The target is the energy transducer TonB from Desulfuromonadales: MGEELLQASFGTREGPKVVGLKPEYPLRARRLNKEGLVLVQLHLDRKGKLNQARVVEKAGYGFDEAALTAVKEAKFLPASRNGQSVACLALLPIRFRLRAGL

The starting binder is a nanobody: QVQLQESGGGLVQPGGSLRLSCAASGSISSSNIMGWYRQVPGKERELVATILRSDRTLFADSARGRFTISRGNAKNTVYLQMNNLKPEDTAVYYCWSAVGRIDFGGTWGQGTQVTVSS

Structure prediction before any mutation:
Amino acid sequence: MGEELLQASFGTREGPKVVGLKPEYPLRARRLNKEGLVLVQLHLDRKGKLNQARVVEKAGYGFDEAALTAVKEAKFLPASRNGQSVACLALLPIRFRLRAGL
Amino acid sequence: QVQLQESGGGLVQPGGSLRLSCAASGSISSSNIMGWYRQVPGKERELVATILRSDRTLFADSARGRFTISRGNAKNTVYLQMNNLKPEDTAVYYCWSAVGRIDFGGTWGQGTQVTVSS
């Protein structure tokens, strides 16, 4: 039997939710005025526990490590299907900006 | 701010093909990560395909082998080529871009309806 994890998305009503995601800006990146976008794939169980996190798109300059650390320290609410909590794989973009996005 | 405009949806017979397009505008870089999700009424929105900055692709199992995702020209445009469509593919298809606030998982388009009906 193959794996049948739901591919879900943050930012939708039925998708998982993240709480307390606070990535620290890497010192080297800040000194060099670098910004970045890291895409992390998360495996969340039906209770929202993070089973695995994997960077699928790197940004370098320490951003990748900062994103993984933040994800491991954050809390998640599980995705739902037909009103029931379910395990999922989900993509989480984490954007590092030196200023408010305009 | 990123704005996404989908097009190409419609009614098609089983076994047919459709090509969806999504044009991104606003504060956009050519290295943007973009993709497609779909939602059947009453169900959760699910990933269909994502194209990464390196042009590597991620596909849901339901799309693998039948759908392809590609970038257009220098404008930030992505296409979803859907072949051998089945009634189960009927859904609203949403363009998605990874550009956005951390807590919300990027930016969404308004969606385009795909209906596969015999």

The site of interest on TonB includes strands bearing nonpolar Val18, Leu37, Leu39, Val56 and Leu91 through Ile94, along with charged Glu57 and Arg95. Loops add residues such as Gln7, Phe10, Gly11, Leu21, Pro23 and Arg81. Numbering is sequential along each chain, with no antibody scheme, and CDR1 to CDR3 are the nanobody's variable loops.

All structures and binding outcomes here come from a model, and none is measured. Each variant mutates the template, meaning the best binder so far. That is initially the starting nanobody, which has no reliable position on TonB, so its residues have no assignable contacts.

Should p.Thr50Tyr + p.Gly100Pro, which adds an aromatic ring to CDR2 and stiffens CDR3, be considered a gain-of-binding variant?

Result: No, it is predicted to lose binding. Its position on the target is also uncertain, so contacts cannot explain the loss.

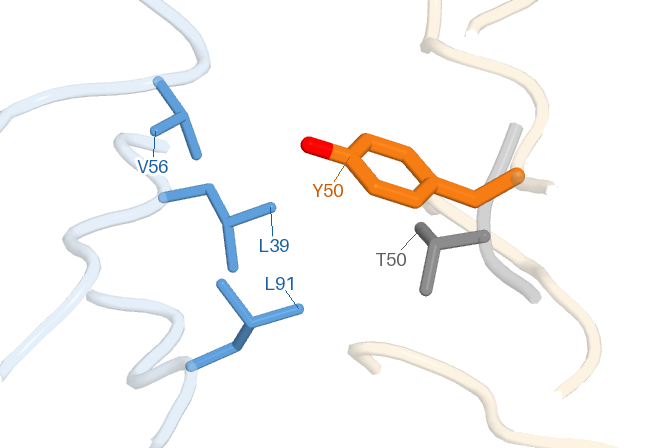
Binder mutation p.Thr50Tyr, with the old side chain gray, the new one orange, and target Leu39, Val56 and Leu91 blue. Each close-up shows one of several predicted models, with close polar atoms joined by dashes; the text follows the consensus of the predictions, so the two can differ.

Is the nanobody a worse binder than the template after p.Arg53Gly + p.Leu58Pro, which removes a positive charge from CDR2 and introduces a proline?

Result: Yes, it is expected to bind worse, and it remains unplaced. Both mutations change backbone flexibility and might disturb the loop.

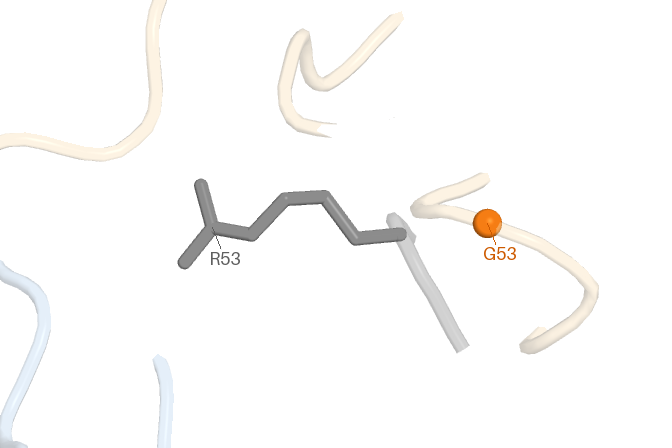
Overlay for p.Arg53Gly, with no target residue near enough to draw.

True or false: p.Ile102Val + p.Gly106Arg, which shortens one CDR3 side chain and adds a long, charged one, makes a weaker binder.

Result: True, modelled binding weakens. No dependable complex emerges to show which mutation matters.

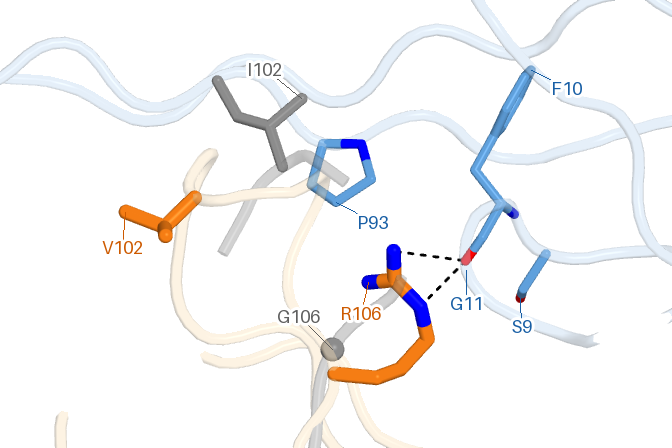
Overlay for p.Ile102Val + p.Gly106Arg, with target Ser9, Phe10, Gly11 and Pro93.

Which way does affinity shift with p.Leu58Gln + p.Ala98Tyr, which makes CDR2 more polar and CDR3 bulkier?

Result: Downward; predicted affinity drops. The binding geometry stays unresolved, as does the cause.

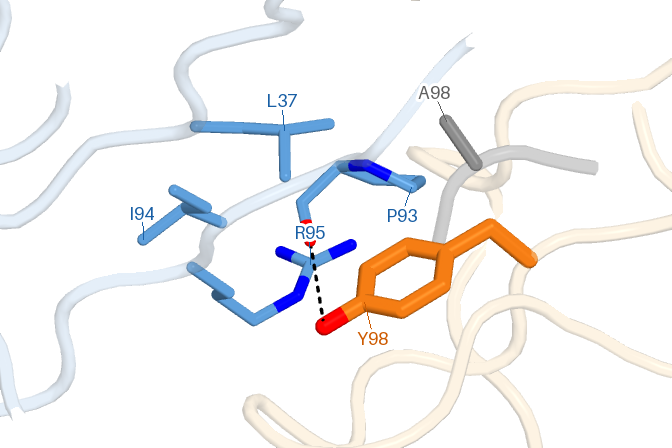
Close-up of p.Ala98Tyr with target Leu37, Pro93, Ile94 and Arg95.

Should p.Leu52Phe + p.Gly100Arg, placing a ring in CDR2 and a positive charge in CDR3, count as a gain-of-binding variant?

Result: No, it loses binding in the model, with no trustworthy contacts to interpret.

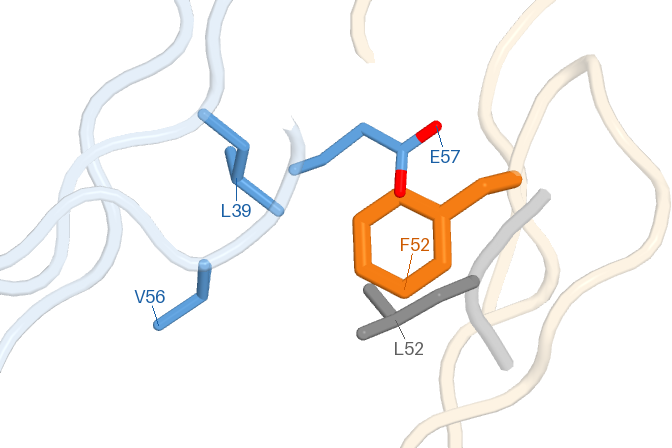
Close-up of p.Leu52Phe with target Leu39, Val56 and Glu57.

Does p.Leu52Glu + p.Gly100Arg, pairing that arginine with an acid in CDR2, give a worse binder than the template?

Result: Yes, predicted binding is worse, and placement is again doubtful. The shared Arg100 could explain both losses, but so could giving up Leu52.

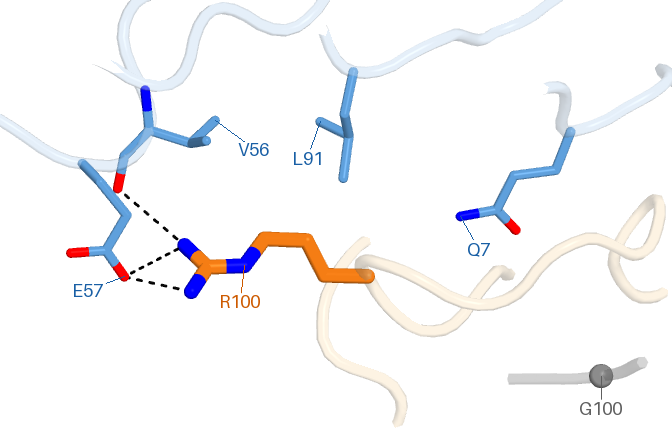
Overlay for p.Gly100Arg, with target Gln7, Val56, Glu57 and Leu91.

True or false: p.Arg53Thr + p.Phe104Gln, which swaps a CDR2 charge and a CDR3 ring for neutral polar groups, weakens binding.

Result: True, computed binding is weaker. Without a settled orientation, the reason remains open.

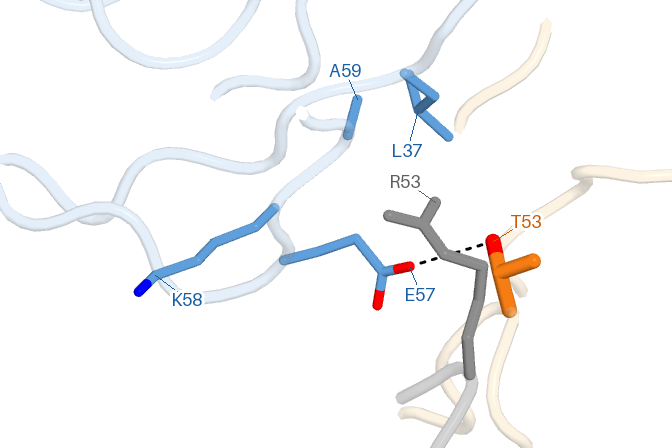
Close-up of p.Arg53Thr with target Leu37, Glu57, Lys58 and Ala59.

In which direction does p.Thr50Phe, a lone change from small and polar to aromatic in CDR2, move affinity?

Result: Downward; affinity is expected to fall, and the complex is still ill defined. Together with the tyrosine variant, this suggests that a large ring may not suit binder position 50.

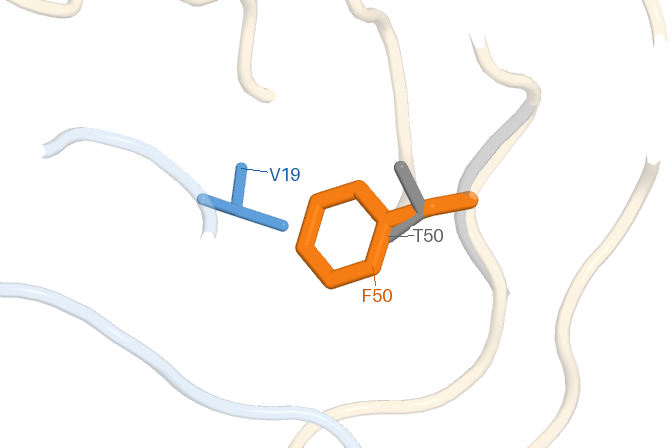
Overlay for p.Thr50Phe, with target Val19.

Is p.Ser27Ala + p.Trp96Phe, which removes a CDR1 hydroxyl and shrinks a CDR3 aromatic, a gain-of-binding variant?

Result: No, a loss is predicted. The model offers no firm interface to account for it.

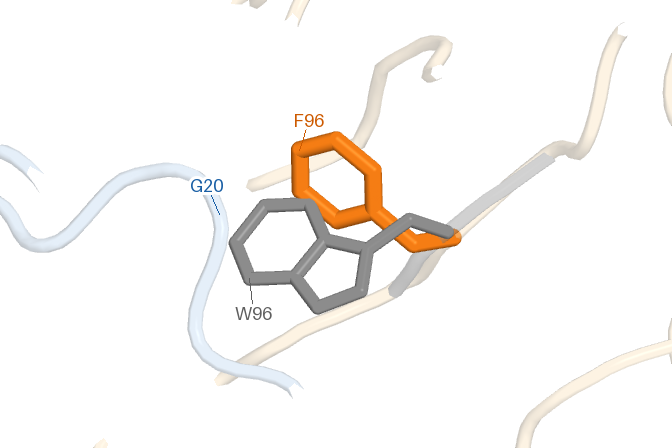
Overlay for p.Trp96Phe, with target Gly20.

Is binding worse than the template's after p.Leu58Asp + p.Asp103Trp, which adds an acid to CDR2 and replaces one in CDR3 with a large aromatic?

Result: Yes, it is modelled as worse, with placement too uncertain to say why. The starting nanobody remains the template.

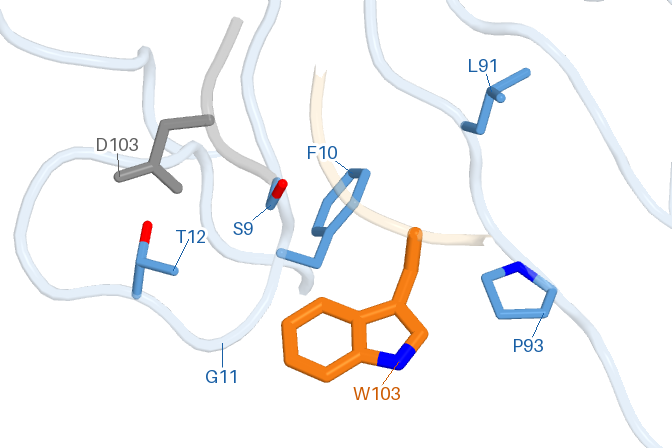
Overlay for p.Asp103Trp, with target Ser9 through Thr12, Leu91 and Pro93.

True or false: p.Asp103Val + p.Phe104Glu, which reverses the order of acidic and nonpolar side chains in this part of CDR3, makes a weaker binder.

Result: False, it is predicted to be far stronger and becomes the template. The nanobody now has a well-defined position, with Val103 brushing target Gly11 and Glu104 brushing target Phe10 and Gly11. Such light contacts hardly explain the gain. Valine favors an extended backbone and may help CDR3 lie along the target, but neither mutation is tested alone.

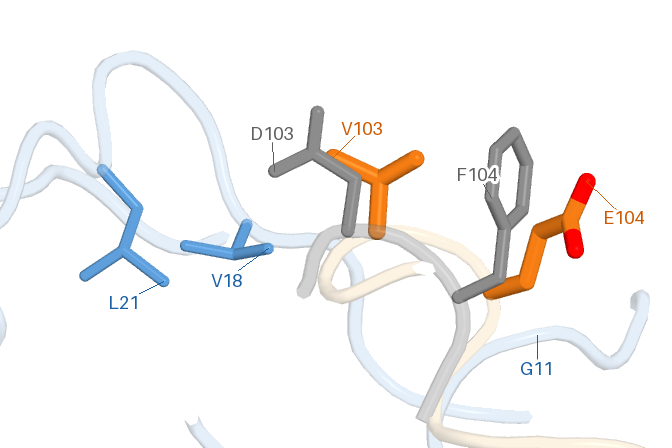
Close-up of p.Asp103Val + p.Phe104Glu with target Gly11, Val18 and Leu21.

In CDR2, Leu52 rests against target Glu57, and Arg56 hydrogen-bonds to the backbone of target Val56. Which way does p.Leu52Lys + p.Arg56Gln shift affinity?

Result: Downward; predicted affinity drops sharply, and the nanobody can no longer be placed reliably. Lysine near a glutamate looks attractive, but any such attraction apparently fails to replace the leucine's packing, the arginine's hydrogen bond, or both.

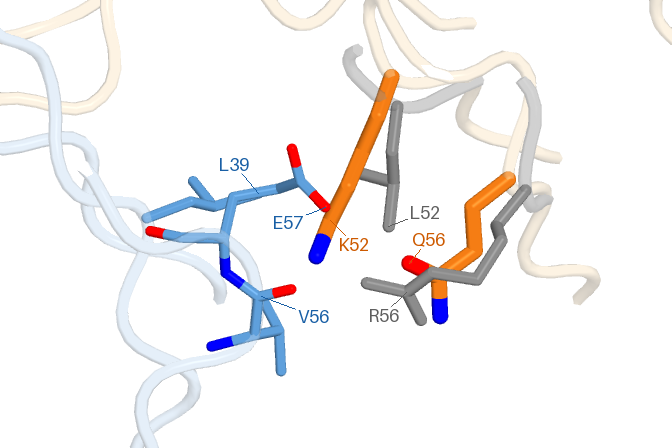
Overlay for p.Leu52Lys + p.Arg56Gln, with target Leu39, Val56 and Glu57.

In CDR3, Ile102 lies against target Leu21, while Gly105 grazes target Phe10 and Pro93. Should p.Ile102Pro + p.Gly105Arg be considered a gain-of-binding variant?

Result: No, the predicted loss is large, and the interface becomes uncertain. Proline may bend the loop unfavorably, or arginine may crowd a spot where glycine lets the backbone approach the target.

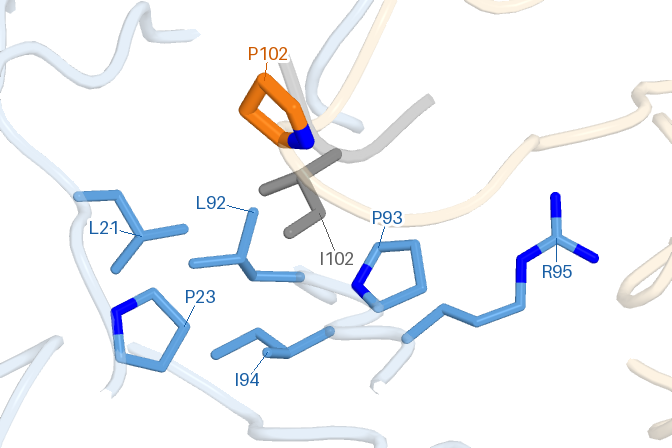
Close-up of p.Ile102Pro with target Leu21, Pro23 and Leu92 through Arg95.

Ser54 in CDR2 makes only glancing contact with target Glu57. Is the nanobody a worse binder than the template after p.Ser54Arg?

Result: No, it is predicted to bind better, and the mutation is carried forward. Arg54 has no lasting target partner, and binder Glu46 loses its salt bridge to target Arg81, so the contacts do not explain the gain. Extra positive charge in the neighborhood of target Glu57 might help at a distance.

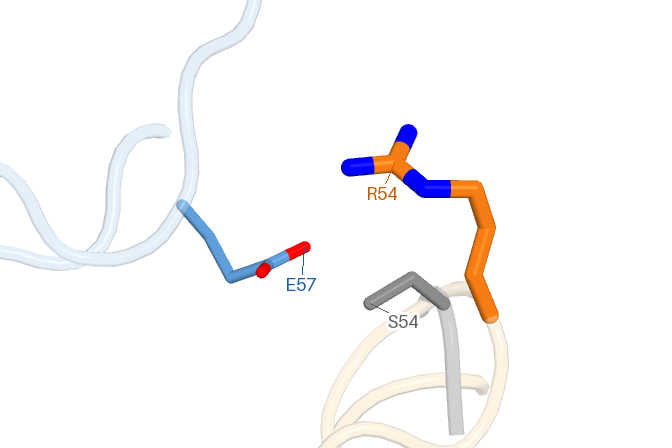
Close-up of p.Ser54Arg with target Glu57.

Arg53 in CDR2 hydrogen-bonds to the backbones of target Leu37 and Lys58. It also engages target Glu57 through packing, a salt bridge and a hydrogen bond from its own backbone. True or false: p.Arg53Leu weakens binding.

Result: True, modelled binding becomes far weaker. Leu53 keeps only the packing against Glu57. Farther away, binder Glu44 loses its packing and salt bridge with target Arg81, and binder Leu47 loses its backbone hydrogen bond to target Gln7. Leucine's side chain has neither charge nor hydrogen-bond donors, so the arginine's polar network probably helps seat the whole nanobody.

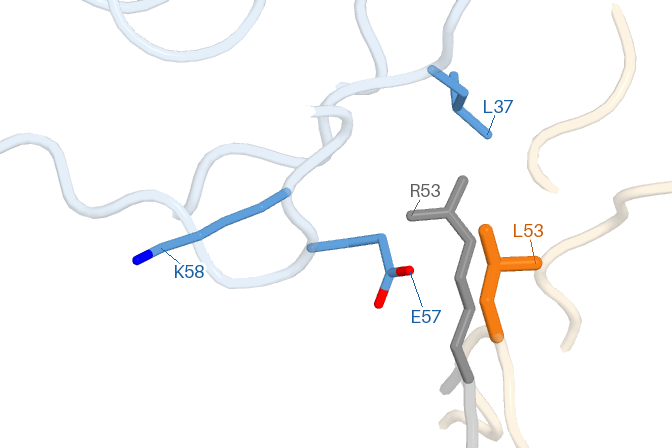
Close-up of p.Arg53Leu with target Leu37, Glu57 and Lys58.

Arg56 in CDR2 now forms a salt bridge with target Glu57 as well as its bond to the Val56 backbone, while Gly100 in CDR3 skims target Arg95. In which direction does p.Arg56His + p.Gly100Asn move affinity?

Result: Downward; computed affinity falls steeply, and no clear binding position survives. Histidine, shorter and mostly neutral, probably cannot reproduce arginine's interactions. This fits the Gln56 variant too, although each carries a second mutation that could be responsible.

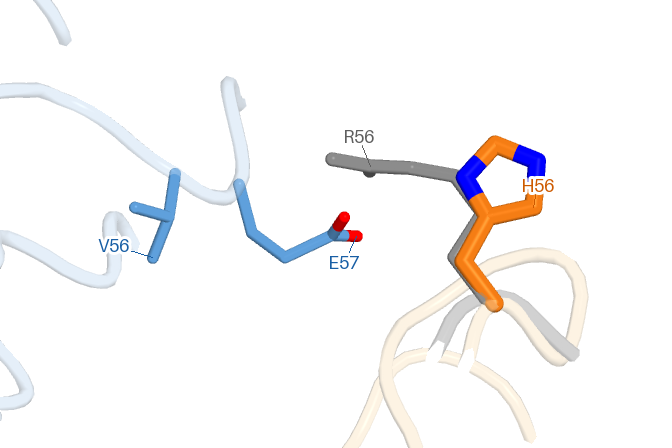
Overlay for p.Arg56His, with target Val56 and Glu57.

In CDR3, Ile102 sits against target Leu21 and Ile94, and Glu104 lightly contacts target Phe10 and Gly11. Should p.Ile102Gly + p.Glu104Tyr count as a gain-of-binding variant?

Result: Yes, it gains predicted binding and becomes the template. Gly102 only just reaches target Arg95, but Tyr104 nestles against target Val18, Leu21 and Leu92. The backbone of binder Gly100 gains a hydrogen bond to Arg95, while binder Val103 packs against target Pro23 and bonds backbone to backbone with Arg95. The ring plausibly suits this nonpolar patch, and glycine may free the loop to pair with the target strand, though their contributions cannot be separated.

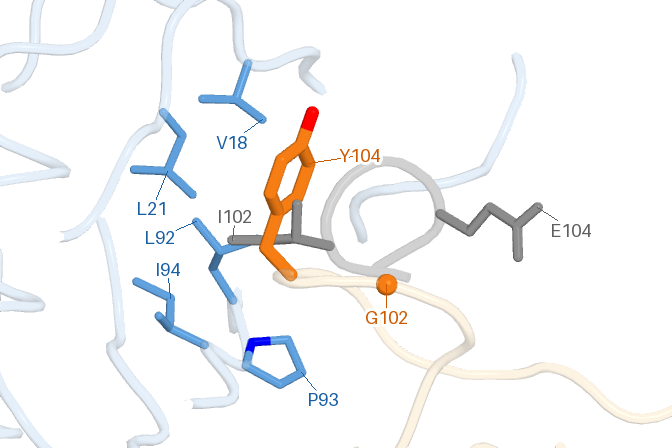
Overlay for p.Ile102Gly + p.Glu104Tyr, with target Val18, Leu21, Leu92, Pro93 and Ile94.

The best design overall carries p.Ser54Arg + p.Ile102Gly + p.Asp103Val + p.Phe104Tyr relative to the start. It is predicted to bind far better than the starting nanobody, through a confidently modelled interface.

Its sequence is: QVQLQESGGGLVQPGGSLRLSCAASGSISSSNIMGWYRQVPGKERELVATILRRDRTLFADSARGRFTISRGNAKNTVYLQMNNLKPEDTAVYYCWSAVGRGVYGGTWGQGTQVTVSS

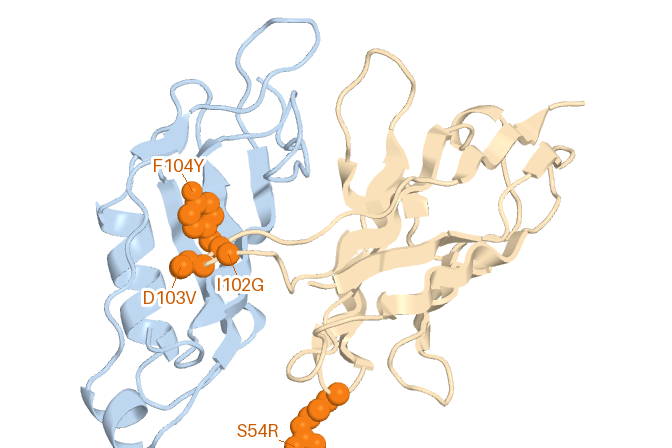
The final complex, with the target pale blue, the binder pale orange, and side chains that differ from the start as orange spheres.

Against this target, the predictions favor a positively charged CDR2 around target Glu57. Binder Arg53 has the clearest support, since replacing it alone is so costly. Arg56 appears to play a similar role, Leu52 supplies packing, and Arg54 helps without a steady contact.

In CDR3, they favor a backbone that pairs with the target strand, Val103 with target Arg95 and Gly105 with target Pro93. The preferred combination has glycine at 100, 102 and 105, valine at 103, and tyrosine at 104 covering the nonpolar patch. An aromatic at 104 is evidently insufficient by itself, since the start already has one. Binder Trp96 and Ala98 add packing against target Pro93. The nanobody's framework also takes part, with Glu44 forming a salt bridge to target Arg81, Leu47 bonding to target Gln7, and Tyr37 and Trp108 resting against target Ser9.

The predictions argue against removing the arginine at binder position 53 or placing a large ring at 50. More tentatively, because these mutations come only in pairs, they disfavor replacing Leu52, Arg56 or Leu58, putting proline at 102, and adding side chains at Gly100 or Gly105.